Interviewer: The binder covers a surface of loops, bordered by helices and strands, on a transcriptional regulator of a viral defense system from Bacillales.

The target sequence is: MKRISVQTEIEKAIQQLEQGSLISAQDFLDIGNYEAVKRALSRLNNEGKLTRVLRGLYQTPNYNTFLKKDIGASPNKVAEKFAEKFGWTIAPAEDTALNELGLSTQVPAKYTFISDGPTKKYTLDNGIDIYFKHKANKEISKLSKKEAIVIEAIQTISQEKMNDQIRKKLFNTLNEDEMNHLLEQGKSMRYWIYDELKNMQDGHNYL

The starting minibinder, 67 residues long, is: SSSSSLAYFDVSKLDPEQKEFYQAYKNGNLGNPELREAFQALMHELQRGTKSSADDDDDEEEDDDDQ

Computed backbone of the complex, before any changes:
């Protein structure tokens, strides 16, 4: 009698996923019960067919041909997987926002997100920290993700360190509708932030 | 604070092509966002000394704590 094990069915399903996909037991409950799926994922990890990112979360194989290495999970994608799982609205914050925009040349050791979920810290198996910092949903949801990243970048850079080169980079991140929407939303923000948003738009002739 | 980025990265772990990507990254010349993110992930993996064996149990169900 040929019975396909839970592990074999999960392995077949993983082969249909994009490289570097993040998976958990909840993604395979149509194949087996929670305990059987958990054991199957643990066994696939022990066999080297999955990489554990942190407890309960695994990554499918992820070979990068440009870098000639298997690469680990992106902390940004891990945060998005958590947001999807728990129904959180999130956006990158602090230095994470700067990194998203290419405004920092440092290698991040921690990733910070504003979130309407609880304030929480997760440590990945590779030692990278992911922080979620609580904010009310209405404060996050008023802005698109790109708009939120720009605001977080301005706040992180600070008033004294803003310059025209940074303003040009931030302006080029946004389309016209996003810039206009930020100017409208900026009226309720701290005055110096609103002033920077105006300077971004008024600097449309940055050469 | 001081823990938000890696204080030092040992480039001896990179091959010559990866060192070129590192220099582009440090100089702000690695413009492709997906490649920047992939390179950051590579550097995180190369800085990994050992598996994080100090973590809690591997099989615990703590997802509902995150409501």
């Amino acid at each position: 009698m040929k019975r396909i094990s839970v592990q074999t069915e999960i392995e077949k399903a993983i082969q249909q996923l994009e490289q570097g996909s993040l998976i958990s037991a909840q993604d395979f409950l149509d194949i087996g019960n929670y305990e059987a799926v958990k054991r199957a994922l643990s066994r696939l990890n022990n066999e080297g067919k999955l990489t554990r990112v942190l407890r309960g979360l695994y990554q499918t194989p992820n070979y990068n041909t440009f870098l000639k290495k298997d690469i680990g999970a992106s902390p940004n994608k891990v945060a998005e997987k958590f947001a999807e799982k728990f129904g959180w609205t999130i956006a990158p914050a602090e230095d994470t926002a700067l990194n998203e925009l290419g405004l920092s040349t440092q290698v991040p050791a921690k990733y910070t997100f504003i979130s309407d979920g609880p304030t929480k810290k997760y440590t990945l198996d590779n030692g990278i920290d992911i922080y979620f910092k609580h904010k009310a949903n209405k404060e996050i949801s008023k802005l698109s993700k790109k708009e939120a990243i720009v605001i977080e970048a301005i706040q992180t850079i600070s008033q004294e360190k803003m310059n025209d080169q940074i303003r040009k980079k931030l302006f080029n991140t946004l389309n016209e509708d996003e810039m206009n929407h930020l100017l409208e939303q900026g009226k309720s923000m701290r005055y110096w932030i609103y002033d920077e948003l105006k300077n971004m738009q008024d600097g449309h002739n940055y050469l | 604070s001081s823990s938000s980025s890696l204080a030092y990265f040992d480039v001896s772990k990179l091959d010559p092509e990866q060192k070129e990507f590192y220099q582009a990254y440090k100089n702000g010349n690695l413009g492709n966002p997906e490649l920047r993110e992939a390179f950051q992930a590579l550097m995180h993996e190369l800085q990994r000394g050992t598996k994080s064996s100090a973590d809690d149990d591997d099989d615990e169900e703590e997802d509902d704590d995150d409501q």

How do they meet?

Designer: The binder's N-terminal loop pairs with the target's backbone around Val107, while two helices cover the loops around target Leu67 and Pro108. All structures and outcomes here are computed, and none is confirmed by experiment.

Interviewer: Round one changes binder Phe39 to Leu and Leu42 to Gln. What happens?

Designer: Both original residues rest on target Leu67, and Leu42 also meets target Lys69 and Ile71. The pair is predicted to be deleterious. No reliable pose emerges, but shrinking one hydrophobic side chain and making another polar may loosen this patch.

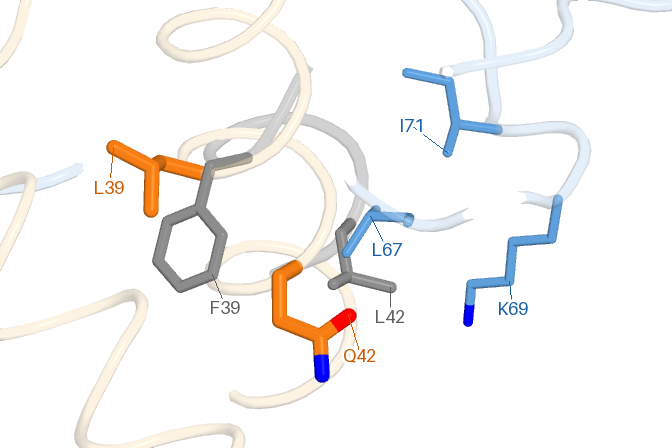
Phe39 to Leu and Leu42 to Gln near target Leu67, Lys69 and Ile71, with old side chains gray, new ones orange and target residues blue. In every panel, a dashed line is a polar contact in that particular model; a bond that most other predictions lack is treated as absent in the text.

Interviewer: What about Gln40 to Glu?

Designer: Gln40 hydrogen-bonds to target Asn99 and Tyr111 and lies against Pro108. The variant scores below the start, and its placement is uncertain. Glutamate adds charge and removes a hydrogen-bond donor, which may matter in this version of the interface.

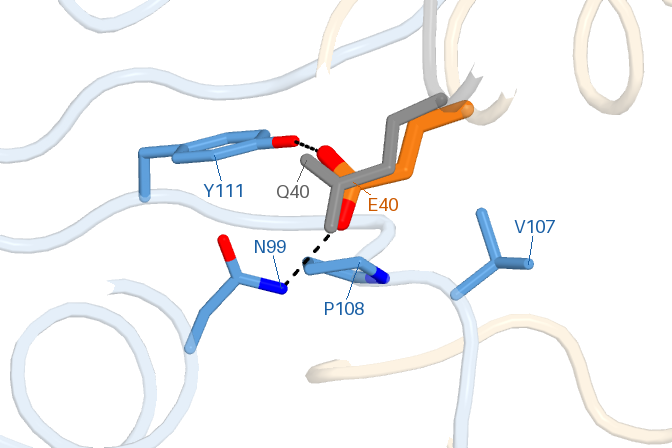
Gln40 to Glu beside target Asn99, Pro108 and Tyr111.

Interviewer: And Leu42 to Ala with Glu45 to Lys?

Designer: Leu42 covers target Leu67, Lys69 and Ile71, while Glu45 grazes target Gly72 and Asn126. This is predicted to be deleterious, with no dependable structure. Both rounds that remove Leu42 suggest its hydrophobic bulk matters, though neither isolates it.

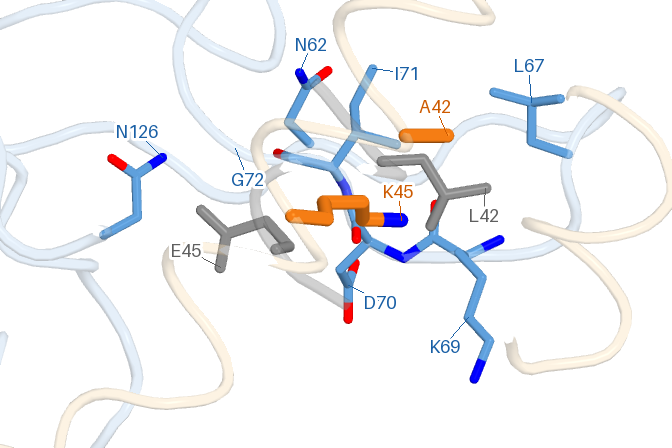
Leu42 to Ala and Glu45 to Lys, overlaid on the earlier pose, near target Leu67, Ile71 and Asn126.

Interviewer: Suppose Gln40 to Glu comes with Met43 to Leu?

Designer: Met43 contacts target Val107, beside Gln40's partners Asn99, Pro108 and Tyr111. The combination scores below the start and cannot be placed reliably. Glu40 alone already costs this design, so Leu43 need not be responsible.

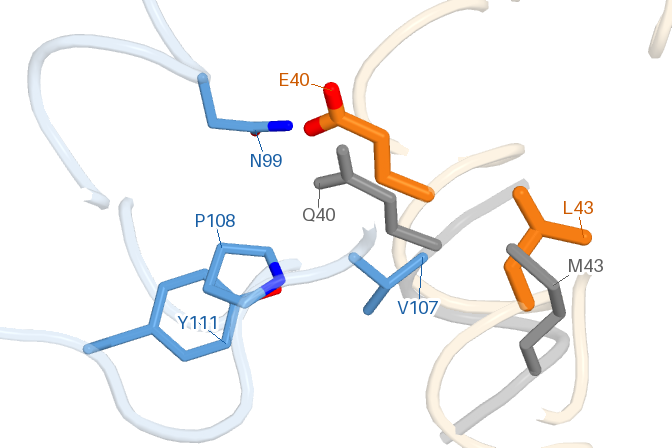
Gln40 to Glu and Met43 to Leu near target Asn99, Val107 and Tyr111.

Interviewer: Round five brings Phe21 to Ala and Glu61 to Val.

Designer: Phe21 sits against target Phe66 and Leu67, and Glu61 brushes target Lys38. The prediction is neutral. In a shifted pose, Ala21 still reaches Phe66 and Val61 skims target Arg55. Binder Gln18 gains contacts with Phe66 while binder Ser4 loses hydrogen bonds, so gains and losses may cancel.

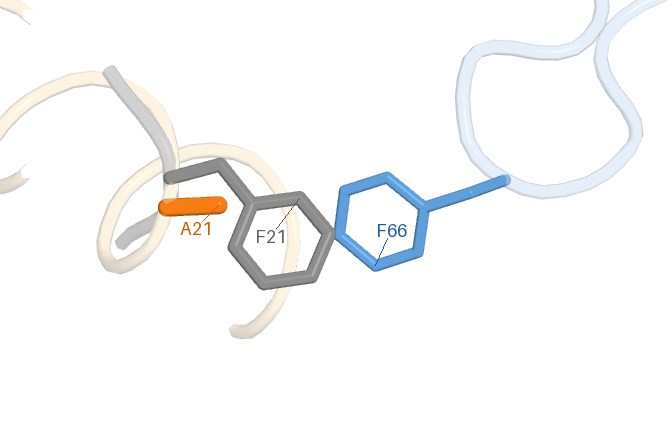
Phe21 to Ala beside target Phe66, with the old binder overlaid on the new pose.

Interviewer: How about Asp55 to Tyr and Asp58 to Thr?

Designer: Both lie in the binder's acidic tail, where Asp55 just reaches target Arg52 and Asp58 has no consistent partner. The variant scores level with the start, which remains the current lead. Neither new side chain settles on the target, which probably explains the indifference.

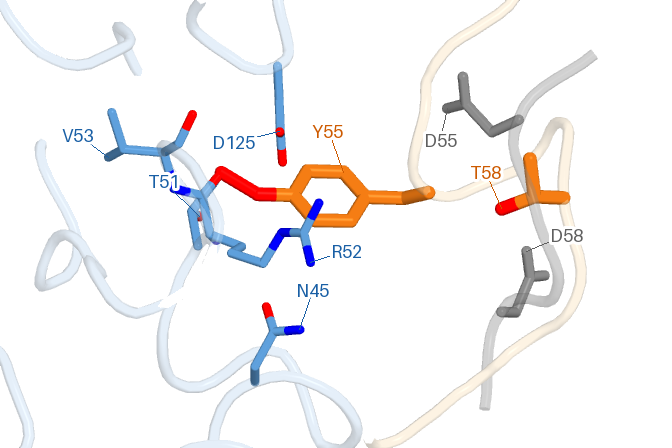
Asp55 to Tyr and Asp58 to Thr with target Thr51, Arg52 and Val53, the old binder overlaid on the new pose.

Interviewer: What does Ser5 to Tyr do?

Designer: Ser5, in the N-terminal loop, touches target Gln106. This replacement is predicted to be beneficial and gives the new current lead. Tyrosine keeps that contact, extends over target Val107 and Pro108, and hydrogen-bonds to Asp95 and Ser104. A broad ring with a polar tip seems to suit this partly hydrophobic, partly polar site.

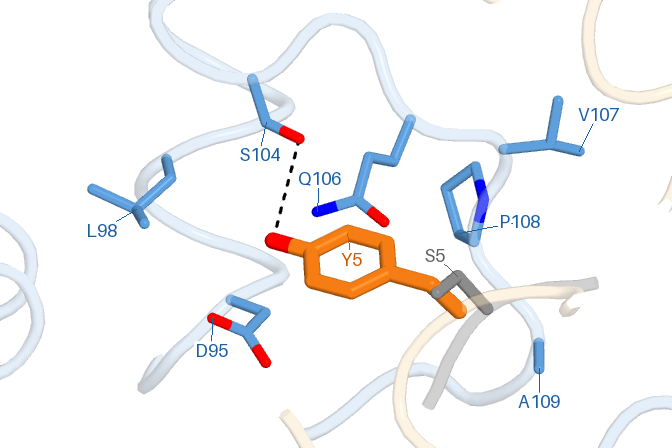
Ser5 to Tyr among target Asp95, Ser104, Gln106, Val107 and Pro108.

Interviewer: Next is Arg48 to Lys.

Designer: Arg48 hydrogen-bonds to the backbone of target Asn126 and leans on that residue and Gly127. The replacement is predicted to be neutral and is not kept. Lysine still touches Asn126 without the bond, suggesting the bond contributes little.

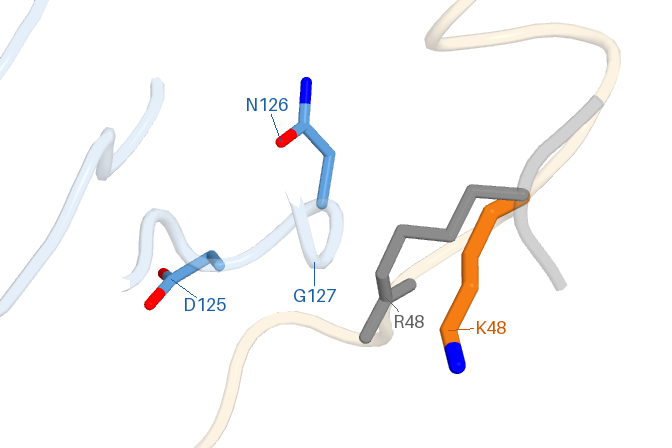
Arg48 to Lys near target Asp125, Asn126 and Gly127.

Interviewer: And Phe21 to Met with Arg36 to Asn?

Designer: Phe21 contacts target Phe66 and Leu67, and Arg36 hydrogen-bonds to the backbone of target Glu100. The pair scores below the current lead, leaving no trustworthy pose. Since alanine is tolerated at position 21, I suspect asparagine is too short to stand in for arginine.

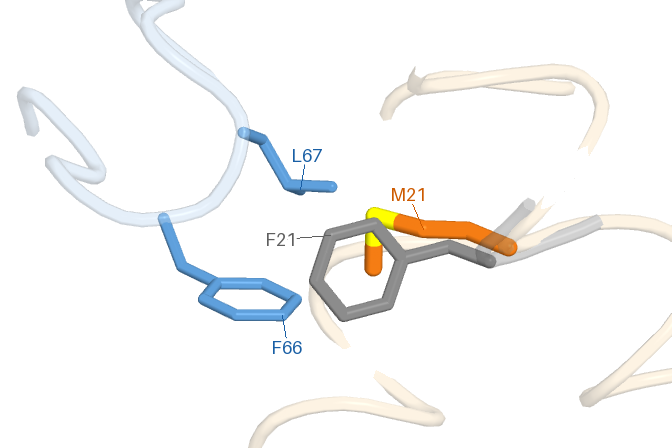
Phe21 to Met beside target Phe66 and Leu67.

Interviewer: What of Arg36 to Lys with Lys51 to Arg?

Designer: Arg36 has that bond to Glu100, and Lys51 rests on target Asp125. Despite conserving charge, the pair is predicted to be deleterious, and its contacts are uncertain. Arginine's reach and hydrogen-bonding geometry may matter at position 36, although it is never replaced alone.

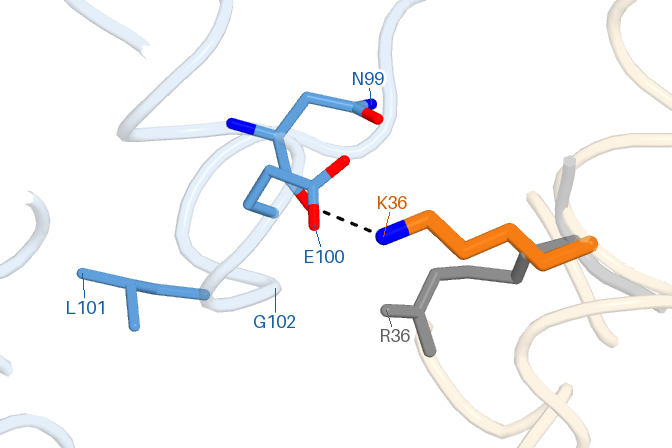
Arg36 to Lys near target Asn99, Glu100 and Leu101.

Interviewer: Round eleven pairs Glu17 to Asp with Glu37 to Pro.

Designer: Glu17 forms a salt bridge with target Lys68. Glu37 hydrogen-bonds to target Asn76, close to the similarly charged Glu100. This scores far below the current lead, with no credible placement. Proline may disrupt the second helix, and the shorter aspartate may strain the salt bridge.

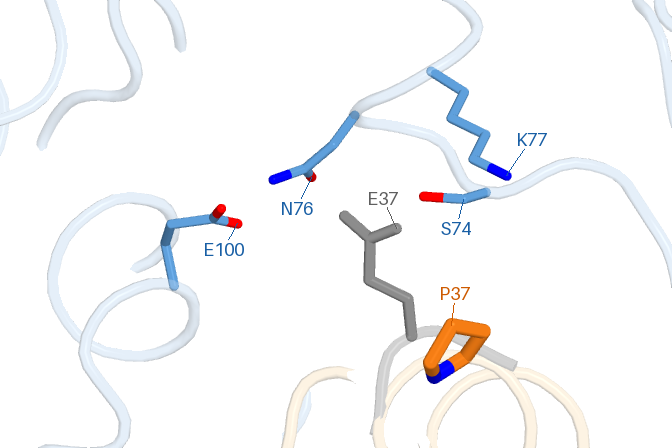
Glu37 to Pro near target Ser74, Asn76 and Glu100.

Interviewer: How do Ala41 to Val and Met43 to Leu fare?

Designer: Ala41 only skims target Ile71, Gly72 and Ala73, while Met43 lies on target Val107. The pair scores far above the current lead and takes its place. The pose shifts, with Val41 fitting against target Ile71, Gly72, Pro75 and Ile128, and Leu43 staying on Val107. Valine plausibly fills a hydrophobic gap, but the credit belongs to the pair.

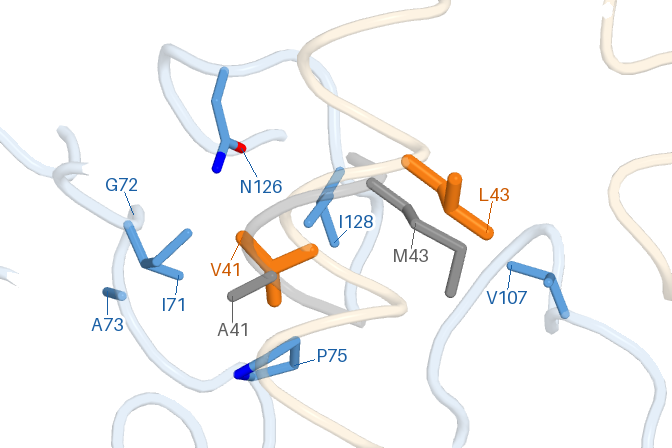
Ala41 to Val and Met43 to Leu among target Ile71, Pro75, Val107 and Ile128.

Interviewer: Then comes Leu6 to Val with Gln40 to Glu.

Designer: Leu6 meets target Val107 through both packing and a backbone hydrogen bond. Gln40 bonds to target Asn99 and Tyr111 and touches Val107 and Pro108. The result is predicted to be neutral, and neither is kept. Val6 preserves both interactions, while Glu40 retains Tyr111 and Pro108. Glutamate's earlier cost apparently depends on the surrounding residues or pose.

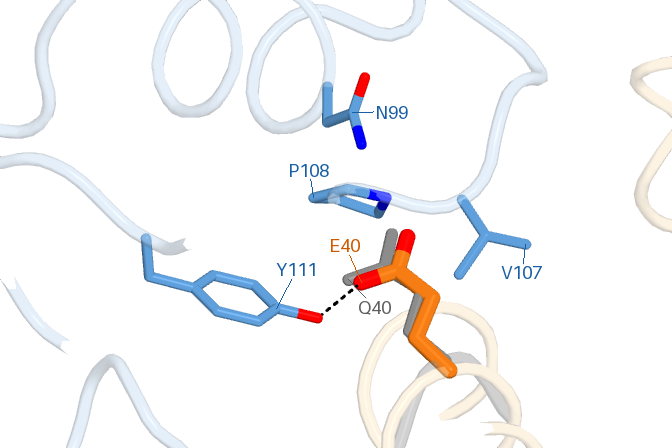
Gln40 to Glu with target Asn99, Val107, Pro108 and Tyr111.

Interviewer: What follows from Phe21 to Leu and His44 to Tyr?

Designer: Phe21 covers target Phe66 and Leu67. His44 bonds to the backbone of target Pro108 and touches Ala109 and Ile128. The pair is predicted to be beneficial, and both carry forward. In a shifted pose, Tyr44 lies across target Ala109, Gly127 and Ile128 and bonds to Gly127's backbone, while Leu21 makes only glancing contact. Tyrosine's longer reach may help, as may new backbone bonds from binder Ser2 and Ser4 to target Lys110, but neither replacement is isolated.

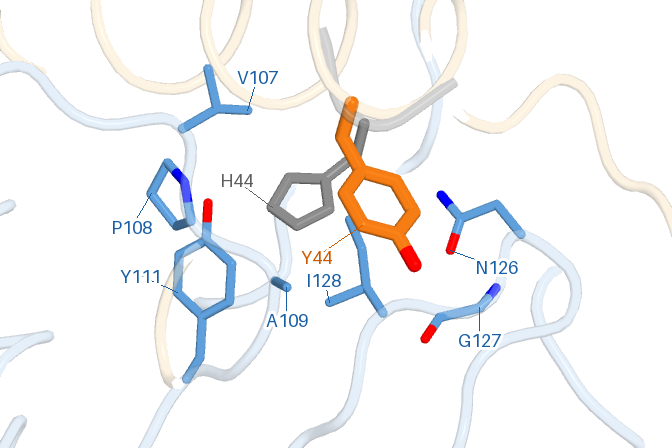
His44 to Tyr near target Pro108, Ala109, Gly127 and Ile128.

Interviewer: And Leu6 to Val with Leu35 to Arg?

Designer: Leu6 pairs with target Val107, and Leu35 rests on target Phe66 and Leu67. The variant scores below the current lead. Val6 keeps its contacts, but Arg35 loses Leu67, and those bonds to target Lys110 disappear. Given valine's earlier tolerance, a charge on this hydrophobic patch is the likelier cause.

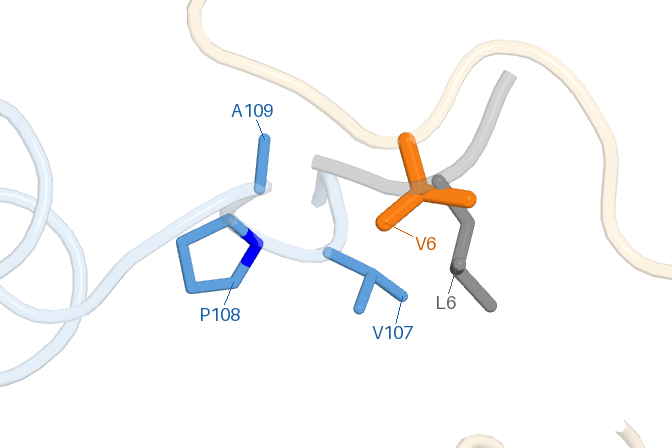
Leu6 to Val beside target Val107, Pro108 and Ala109.

Interviewer: Which design is best overall?

Designer: The one from round fourteen, carrying Tyr5, Leu21, Val41, Leu43 and Tyr44. It scores far above the start, and its interface is predicted with confidence.

Its sequence is: SSSSYLAYFDVSKLDPEQKELYQAYKNGNLGNPELREAFQVLLYELQRGTKSSADDDDDEEEDDDDQ

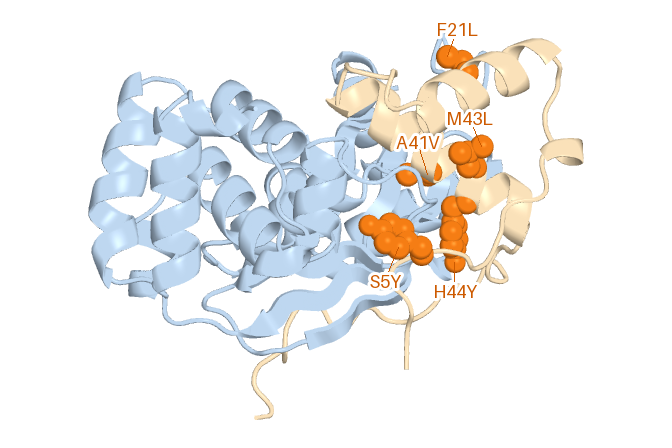
The final complex, with the target pale blue, the binder pale orange and side chains that differ from the start as orange spheres.

Interviewer: So what does this target want from a binder?

Designer: The predictions favor tyrosine at binder position 5, beside a loop that pairs with the target's backbone. On the second helix they favor compact hydrophobic side chains, Val41 together with Leu43, and a long, hydrogen-bonding aromatic at 44, seen alongside Leu21 on the first helix.

With less certainty, since the evidence comes from paired replacements, they favor keeping binder positions 35, 39 and 42 bulky and hydrophobic, arginine at 36, and glutamate at 17 and 37. Glutamine is the safer choice at 40, while 48 and the tail positions 55, 58 and 61 look permissive. They argue against proline in the second helix, and against trading the leucines facing target Phe66, Leu67 and Ile71 for small, polar or charged residues.